Mutating a nanobody against deoxyribose-phosphate aldolase

The starting design is a 122-residue nanobody with no well-defined position on its target, deoxyribose-phosphate aldolase from Thermosynechococcus vestitus. All structures and binding effects described here are computed, not measured.

Target sequence: MTEHDLFDLAPYIDHTQLDPLATRADIERCCGEAEQWKFAAVCVMPVWVKTAVQLLHRTPVKVCTVIGFPSGAHTSSTKLYEAQEAVDSGATELDVVINLGWLKEGNSEAVYRDIAQICAETGVTVKAILETTVLTEEEKQLAVDICLDAGVAFLKTSTGWRGGATVADVRLLKRLSRDRVGIKASGGIRTREQALELINAGATRLGTSRSLDLMQV

Starting nanobody: QLQLVESGGGLVQPGGSLRLSCAASGFTFSNFPMAWVRQPHGKGLEYIATILRSGSISWYSDSVKGRFTISRDNAKNTLYLQMNSLKPEDTAMYYCAKTGIPFSSASPYDYKGQGTQVTVSS

Predicted starting complex, target first:
């Protein structure tokens, strides 16, 4: 029995059901699994927040949802409305996709305002999804600096729709943030070995739909 | 008890340079984006520049971009504005401003100091 076999991944896991085709039964299964394994949170689409809250209100499992997902290209007022509605429905964590087009053209003010108002107006834990696989190192540095100033609690690597977390990107985000915020690694995490490598690199949360595979069930 | 004290203004010829300073006290300076604004005589406040908490990210109004540089020293609780290639239309009272809550950096008028006069004329 190795050290890897003894490490408890459950407190790191945001158990994820973001399939657009997901039904209530899929959400019920996701929430039931998160309660059984004592995962940190579930992550569901905004339409399912009330359902997840009702299923988990007696448990310590948090309800997380996504905002402006997956593109990040929604108007800032729409993202704010979506965020406020999710919090009113009982979400306590929000994974917000930054506007990648504004970032790539160097419009730091627009990227900042887009995220900062959600942080300030909702007052809950915000994780900024950077979509690291489509960014240069300079764009990652800029995005990190903006999001730290905006008041996010986490930097999140990926939507999962354009590739996923790498050890290299998690290490880079840890260095750039100077450990001032958490790091959520997401996208393509399928094995316990991958999960442990990402945690060793600096991830403090993992987003995955394959959580039971990580628990060796 | 919040205080912002601007200094460094004066009379300068067109094409000249000035460096403005703003000493801050009564709040945790490093927790807030800061801004410079100016008021030409008989006109309203004009936005000049914003700098975020760490000092690594800033942006400028079109009227000063390329000529002015905002900076900050968080260890000294001091905001700066380096003004180069000054023009007569830069003549104004200059104020440093604390933005409101972090998301409201677009509203640089939350608090401002007494100002320092910059006059650009031959």
């Amino acid at each position: 029995m190795t050290e890897h076999d003894l490490f408890d991944l459950a407190p790191y896991i945001d158990h994820t059901q973001l399939d657009p085709l997901a039904t209530r039964a899929d959400i019920e299964r996701c929430c039931g699994e998160a309660e059984q394994w004592k995962f940190a949170a579930v992550c569901v689409m905004p339409v399912w927040v009330k359902t997840a809250v009702q299923l988990l209100h007696r448990t310590p499992v948090k309800v997380c949802t996504v905002i402006g997902f997956p593109s990040g290209a929604h108007t800032s007022s729409t993202k704010l409305y979506e965020a406020q509605e999710a919090v009113d429905s009982g979400a306590t964590e929000l994974d917000v996709v930054i506007n990648l087009g504004w970032l790539k053209e160097g419009n730091s003010e627009a990227v900042y305002r887009d995220i900062a108002q959600i942080c300030a107006e909702t007052g809950v834990t915000v994780k900024a999804i950077l979509e690291t696989t489509v960014l240069t190192e300079e764009e990652k540095q800029l995005a990190v600096d903006i999001c730290l100033d905006a008041g996010v609690a986490f930097l999140k690597t990926s939507t999962g729709w354009r590739g996923g977390a790498t050890v290299a990107d998690v290490r880079l985000l840890k260095r750039l943030s100077r450990d001032r915020v958490g790091i959520k690694a997401s996208g393509g995490i399928r094995t316990r070995e991958q999960a442990l490598e990402l945690i060793n690199a600096g991830a403090t949360r993992l987003g995955t739909s394959r959580s039971l595979d990580l628990m060796q069930v | 008890q919040l205080q912002l004290v601007e200094s460094g203004g004066g009379l300068v010829q067109p094409g000249g340079s000035l460096r403005l300073s703003c000493a801050a006290s009564g709040f945790t300076f490093s927790n807030f984006p800061m801004a410079w604004v100016r008021q030409p005589h008989g006109k309203g406040l004009e936005y000049i520049a914003t700098i975020l908490r760490s000092g690594s990210i800033s942006w400028y109004s079109d009227s000063v971009k390329g000529r002015f540089t905002i900076s900050r020293d968080n260890a000294k609780n001091t905001l700066y504005l380096q003004m180069n290639s000054l023009k007569p239309e830069d003549t104004a009272m200059y104020y440093c401003a604390k933005t409101g809550i972090p998301f409201s950096s677009a509203s640089p008028y939350d608090y401002k100091g007494q100002g320092t006069q910059v006059t650009v004329s031959s």

Residues are numbered sequentially along each chain, not by an antibody scheme, and belong to the nanobody unless marked as the target's. Each round mutates the best design so far, called the baseline, and is compared with it.

Round 1 combines Ser56→Arg, Trp59→Thr, Phe103→Val and Ala106→Tyr, at positions with no assignable contacts. In terms of predicted binding, the set is a step backward from the baseline. The mutant cannot be placed reliably either, so contacts offer no explanation.

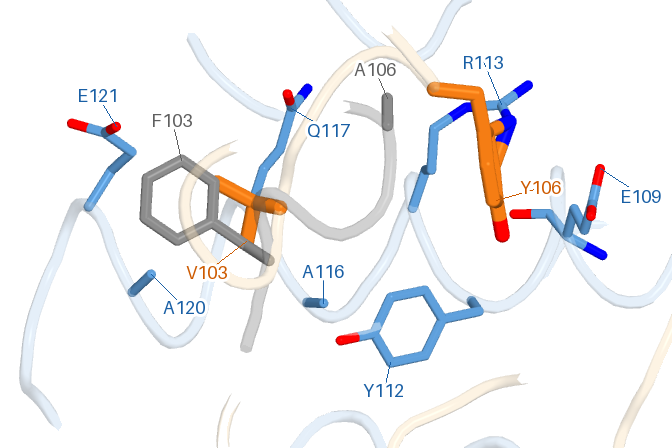
Phe103→Val and Ala106→Tyr, with old side chains in gray, new ones in orange, and target residues including Tyr112, Arg113 and Gln117 in blue. Dashes in these pictures mark polar contacts in a single prediction; the text goes by what most predictions agree on, which may be fewer bonds.

Round 2 tries Phe103→Tyr, adding a hydroxyl to a ring with no known partner. When it is introduced, the modelled complex is about as tight as before. The pose remains unresolved, and the starting design stays.

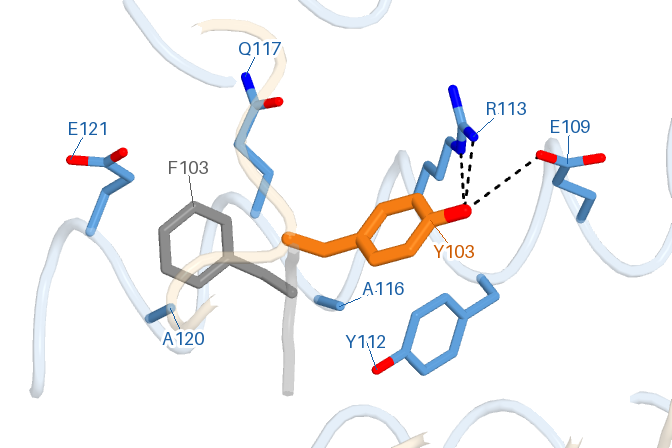
Phe103→Tyr, with target Tyr112, Arg113, Ala116 and Ala120.

Round 3 tests Ser56→Arg alone, replacing a small residue with no defined contacts. The computed binding call is a large gain, and this becomes the baseline. A pose emerges in which Arg56 lies against target Asp145 and forms a salt bridge with it. That pairing probably anchors the nanobody, despite the nearby positive charge of target Arg178. The same mutation was in round 1, where its companions apparently masked its value.

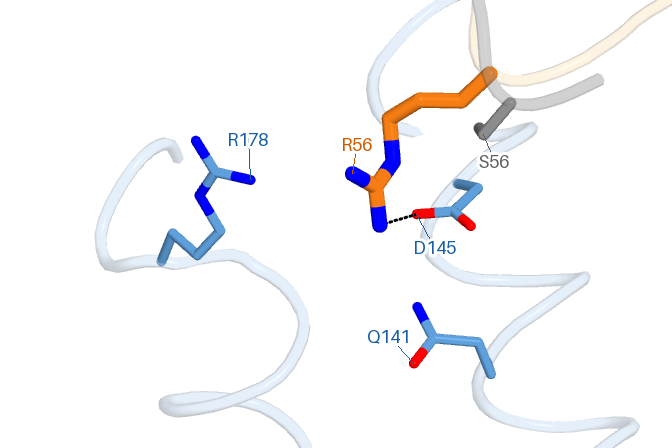
Ser56→Arg, with target Gln141, Asp145 and Arg178.

Round 4 makes Ser54→Tyr, Arg56→Gln, Pro102→Ile and Phe103→His. Beforehand, Ser54 hydrogen-bonds to target Asp149, Arg56 pairs with target Asp145, Pro102 rests on target Ala116, Gln117 and Ala120, and Phe103 meets target Arg113. The computed result is much weaker binding. Tyr54 reaches target Arg180 but gives up the serine's hydrogen bonds, Gln56 only grazes target Asp145, and His103 has no lasting contact. Losing the Arg56 salt bridge may contribute, although Arg53 gains one with target Asp149.

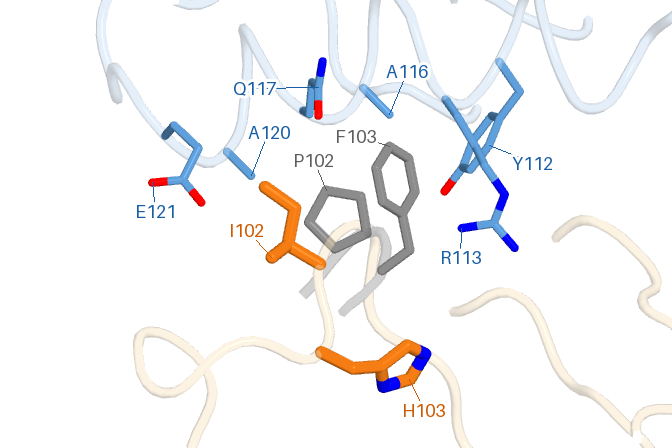
Pro102→Ile and Phe103→His, with target Arg113, Ala116, Gln117 and Ala120.

Round 5 brings Arg53→Lys, Ile57→Val, Phe103→Tyr and Pro108→Ser. Arg53 touches target Asp149 and hydrogen-bonds to the backbone of target Leu148, Ile57 sits on target Asp145 and Ile146, Phe103 meets target Arg113, and Pro108 has no regular partner. Per the model, binding moves upward, and all four are kept. Lys53 and Val57 preserve the packing, while Tyr103 now lies against target Tyr112, Ala116 and Ala120. A ring suits that largely nonpolar helix surface, but no single mutation can be credited.

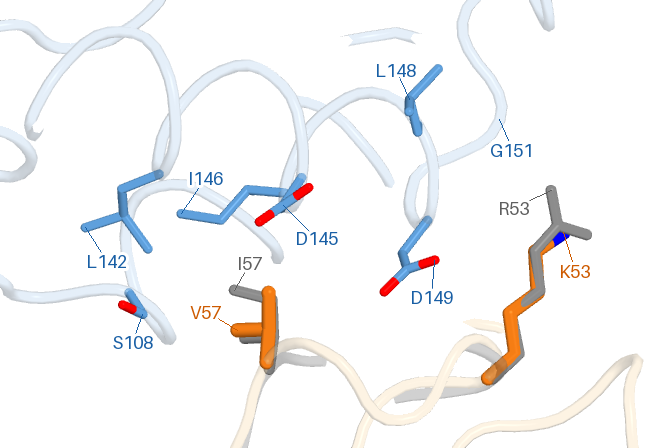
Ile57→Val and Arg53→Lys, with target Asp145, Ile146, Leu148 and Asp149.

Round 6 introduces Lys53→Trp, Ser54→Lys, Arg56→Ala and Trp59→Lys. Lys53 and Ser54 contact target Asp149, Arg56 lies against target Asp145 and Arg178, and Trp59 covers target Ser108, Glu109 and Tyr112. For predicted binding, this is neither a gain nor a loss, so the baseline stays. The nanobody adopts a different pose, with Trp53 on the patch Trp59 occupied and Lys59 forming the salt bridge to target Asp145. Refilling both roles may be what compensates.

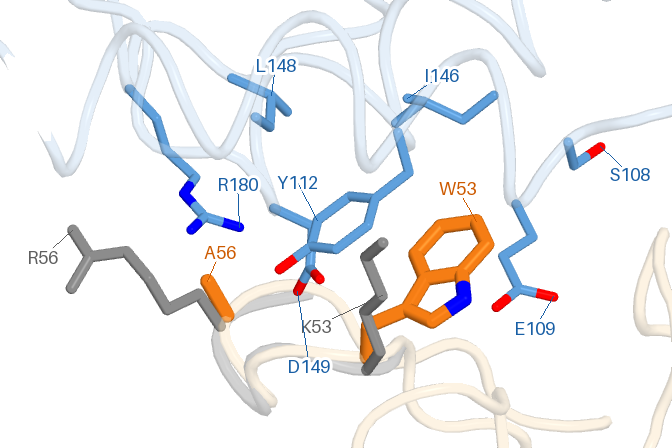
Lys53→Trp and Arg56→Ala, with the old binder laid onto the new pose beside target Glu109, Tyr112, Asp149 and Arg180.

Round 7 applies Arg56→Tyr to the partner of target Asp145. With this mutation, the predicted complex is weaker. Tyr56 still touches the aspartate but cannot form a salt bridge, suggesting that bulk is no substitute for positive charge in this pose.

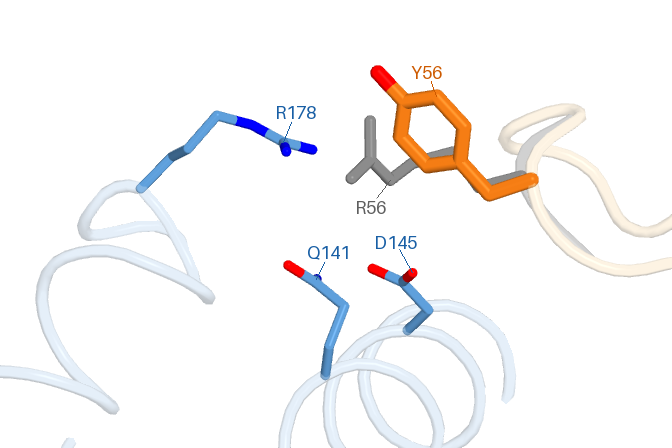
Arg56→Tyr, with target Gln141, Asp145 and Arg178.

Round 8 makes Val57→Lys, where the valine rests on target Asp145 and Ile146. The computed call is a large loss of binding, with no reliable pose left. Despite the nearby acid, a long, charged side chain probably fits poorly where a compact, nonpolar one meets the target's isoleucine.

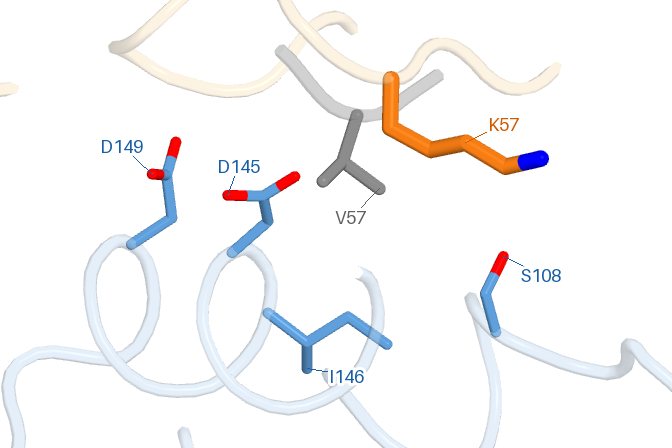
Val57→Lys, with target Asp145, Ile146 and Asp149.

Round 9 tries Ser54→Asn, where the serine hydrogen-bonds to target Asp149 through both backbone and side chain. The calculation gives weaker binding. Asn54 keeps only the side-chain bond, and Arg56 leaves off packing against target Arg178. New hydrogen bonds from Lys53 to target Asp149 and from Arg56 to target Gln141 do not compensate. The larger residue may nudge the loop out of its preferred fit.

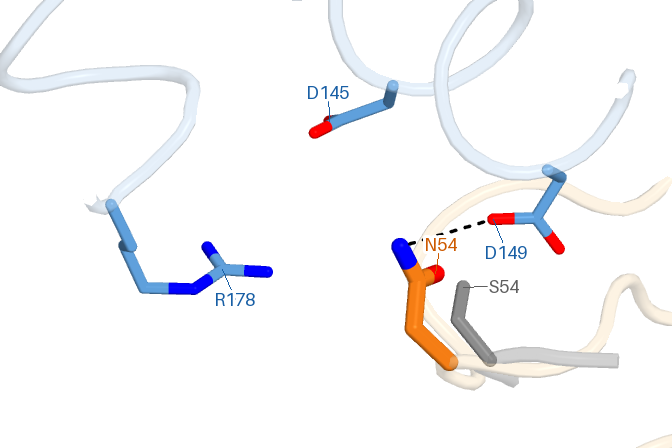
Ser54→Asn, with target Asp145, Asp149 and Arg178.

Round 10 combines Leu52→Asn, Arg56→Asp, Val57→Asn and Ser105→Glu. Leu52 contacts target Tyr112 and Asp149, Arg56 and Val57 both meet target Asp145, and Ser105 brushes target Arg113. Modelled binding moves sharply downward, and the pose becomes uncertain. Placing an acid near target Asp145 and making nonpolar contacts polar are both plausible causes.

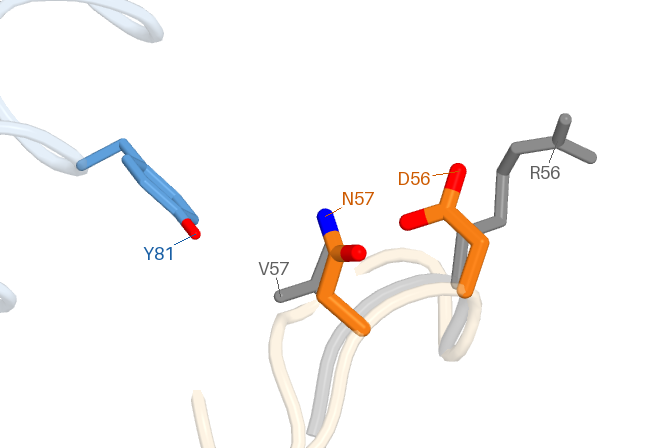
Val57→Asn and Arg56→Asp, with the old binder laid onto the new pose and target Tyr81 drawn.

Round 11 isolates Trp59→Lys. The tryptophan covers target Ser108, Glu109 and Tyr112 and hydrogen-bonds to the glutamate. In predicted binding, this is a long step backward, leaving no dependable pose. The patch seems to need a broad ring, which Trp53 supplied when this mutation appeared in round 6.

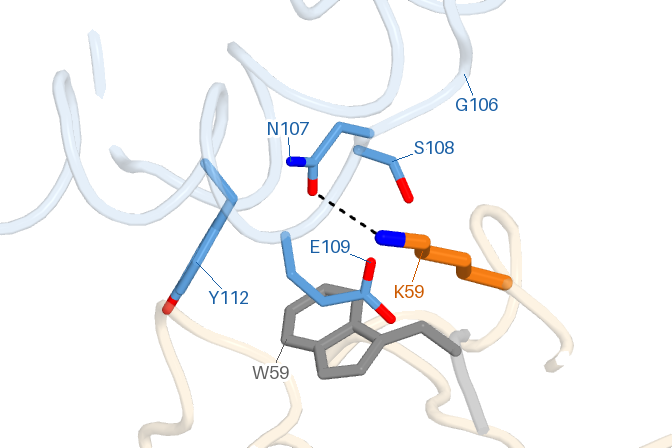
Trp59→Lys, with target Ser108, Glu109 and Tyr112.

Round 12 makes Leu52→His, where the leucine sits against target Tyr112 and Asp149. Once it is introduced, the modelled complex is far weaker and has no settled arrangement. A rigid, polar ring probably cannot reproduce the leucine's fit.

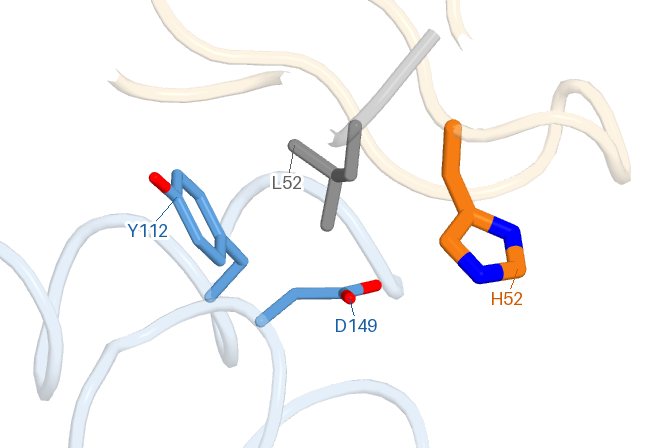
Leu52→His, with target Tyr112 and Asp149.

Round 13 tries Leu52→Tyr at the same contact with target Tyr112 and Asp149. The binding prediction is a large loss, and the nanobody cannot be placed with confidence. Together with round 12, this suggests that the site prefers a medium-sized aliphatic side chain to a polar ring.

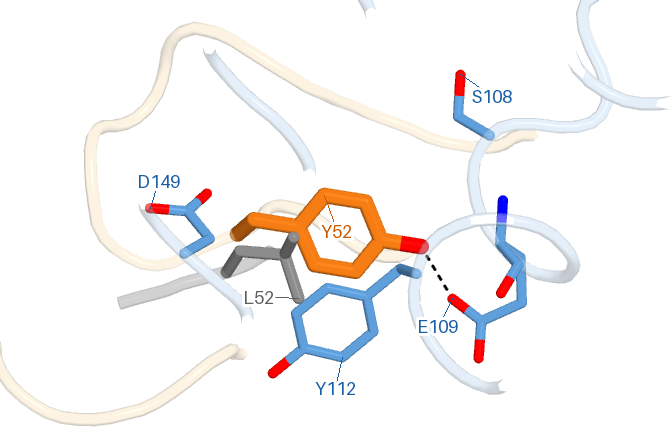
Leu52→Tyr, with target Ser108, Glu109, Tyr112 and Asp149.

Round 14 introduces Pro102→Val, at a proline with no persistent target contact in this baseline. Computed binding is tighter, and the mutation is carried forward. Val102 leans on target Gln117, and the backbone of Ile101 gains a hydrogen bond to target Tyr112. Removing proline's constraint may let the loop settle against the helix.

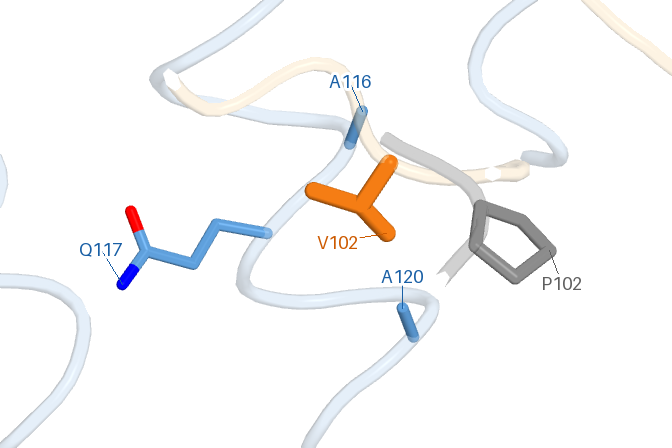
Pro102→Val, with target Ala116, Gln117 and Ala120.

Round 15 makes Ser104→Thr, where the serine's backbone hydrogen-bonds to target Arg113. Per the model, binding moves neither up nor down, and serine stays. Thr104 makes the same bond, presumably because it depends little on the side chain.

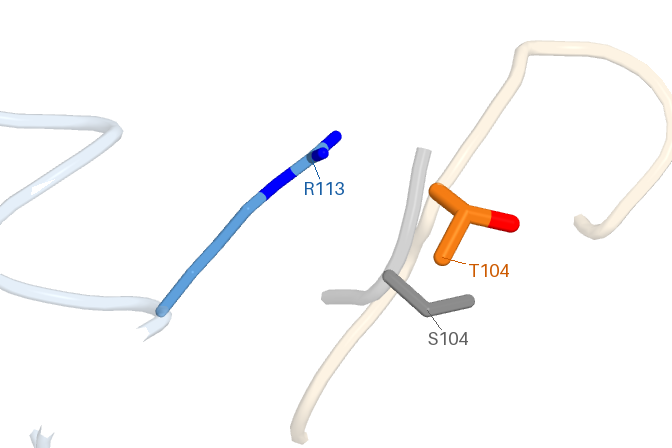
Ser104→Thr, with target Arg113.

Round 16 applies Ile101→Thr to the residue whose backbone bonds to target Tyr112. For modelled binding, this is a step back from the baseline. Thr101 has no stable contact, the backbone of Val102 takes over the bond, and Trp59 no longer rests on target Tyr112. Isoleucine may therefore help indirectly, by holding the loop in shape.

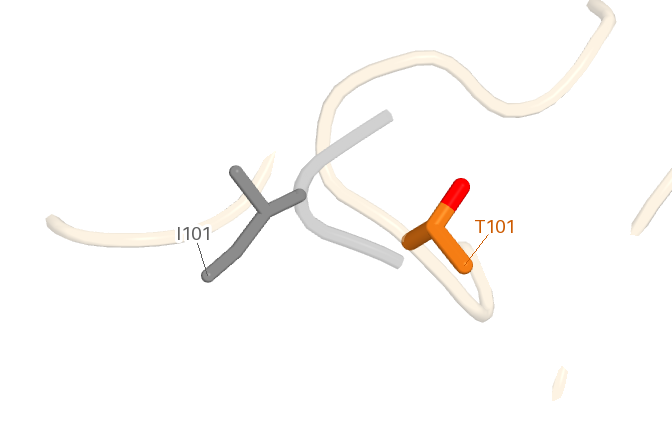
Ile101→Thr, with no target residue close enough to be drawn.

Round 17 combines Arg56→Glu, Val57→Ile, Val102→Ile and Tyr103→Trp. Arg56 pairs with target Asp145, Val57 touches target Asp145 and Ile146, Val102 meets target Gln117, and Tyr103 now bonds through its backbone to target Arg113. With these in place, the predicted complex is much weaker and loses its defined pose. Repulsion between Glu56 and target Asp145 is a likely contributor, though it is not tested alone.

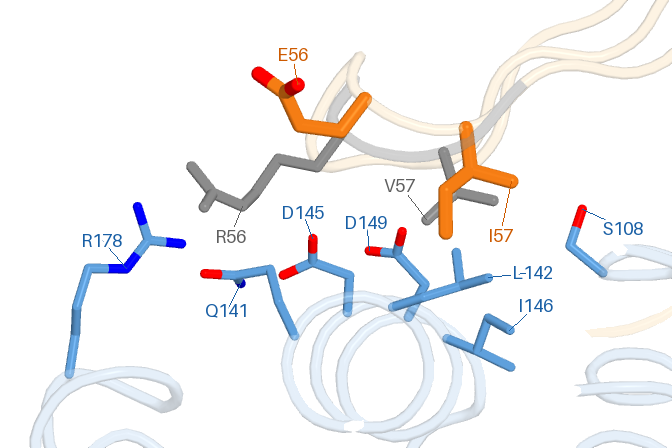
Val57→Ile and Arg56→Glu, with target Asp145, Ile146 and Arg178.

Round 18 makes Lys53→His, Tyr103→Glu, Ser105→Trp and Ala106→Gln. Lys53 touches target Asp149 and Tyr103 bonds to target Arg113, while the other two lack consistent partners. The computed binding call is no appreciable change, so the baseline stays. The pose shifts, with His53 hydrogen-bonding to target Asp149 and Glu103 forming a salt bridge with target Arg113. Meanwhile Ser54 loses its bond to target Asp149 and Arg56 its packing against target Asp145, so gains and losses may cancel.

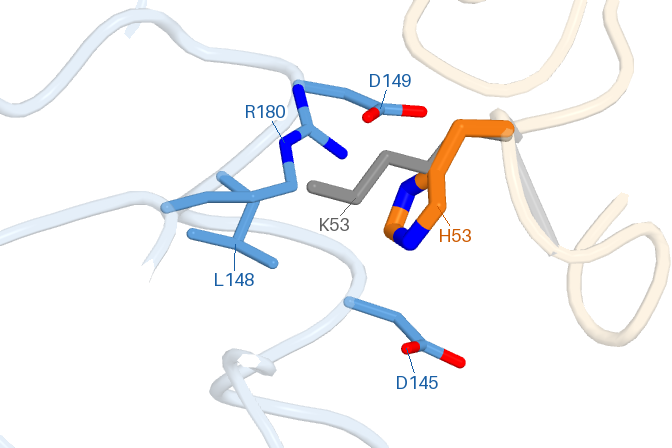
Lys53→His, with the old binder laid onto the new pose beside target Asp145, Leu148, Asp149 and Arg180.

The best design is the baseline from round 14, carrying Arg53→Lys, Ser56→Arg, Ile57→Val, Pro102→Val, Phe103→Tyr and Pro108→Ser. It is predicted to bind far better than the start, with moderate confidence in the modelled interface.

Final nanobody: QLQLVESGGGLVQPGGSLRLSCAASGFTFSNFPMAWVRQPHGKGLEYIATILKSGRVSWYSDSVKGRFTISRDNAKNTLYLQMNSLKPEDTAMYYCAKTGIVYSSASSYDYKGQGTQVTVSS

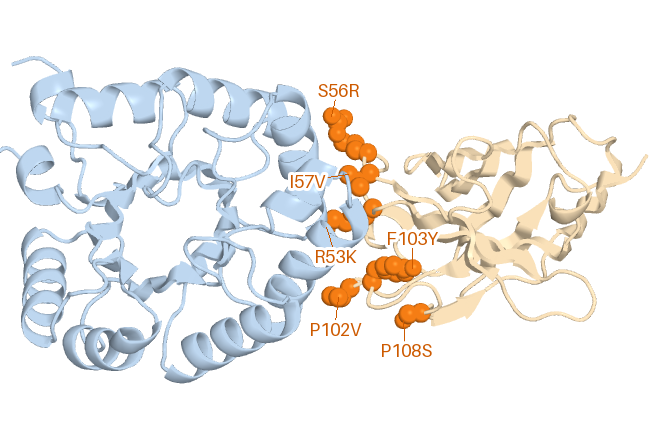
The whole final complex, with the target in pale blue, the binder in pale orange, and side chains that differ from the start as orange spheres.

On this mostly helical site, the predictions favor a positive charge facing target Asp145 and a broad aromatic ring over target Ser108, Glu109 and Tyr112, supplied here by Arg56 and Trp59. Around these, they favor aliphatic Leu52 against target Tyr112, compact, nonpolar Val57 against target Ile146, and a small hydrogen-bond donor, Ser54, at target Asp149. In the loop along target Tyr112 to Gln117, they prefer isoleucine to threonine at 101 and valine to proline at 102, while positions 103 and 104 hold target Arg113 through their backbones.

In this pose, the predictions disfavor polar rings at 52, asparagine at 54, lysine at 57 or 59, and a neutral or, probably, acidic residue at 56. Giving up Arg56 or Trp59 carries no predicted cost only in the variant where other residues take over their roles.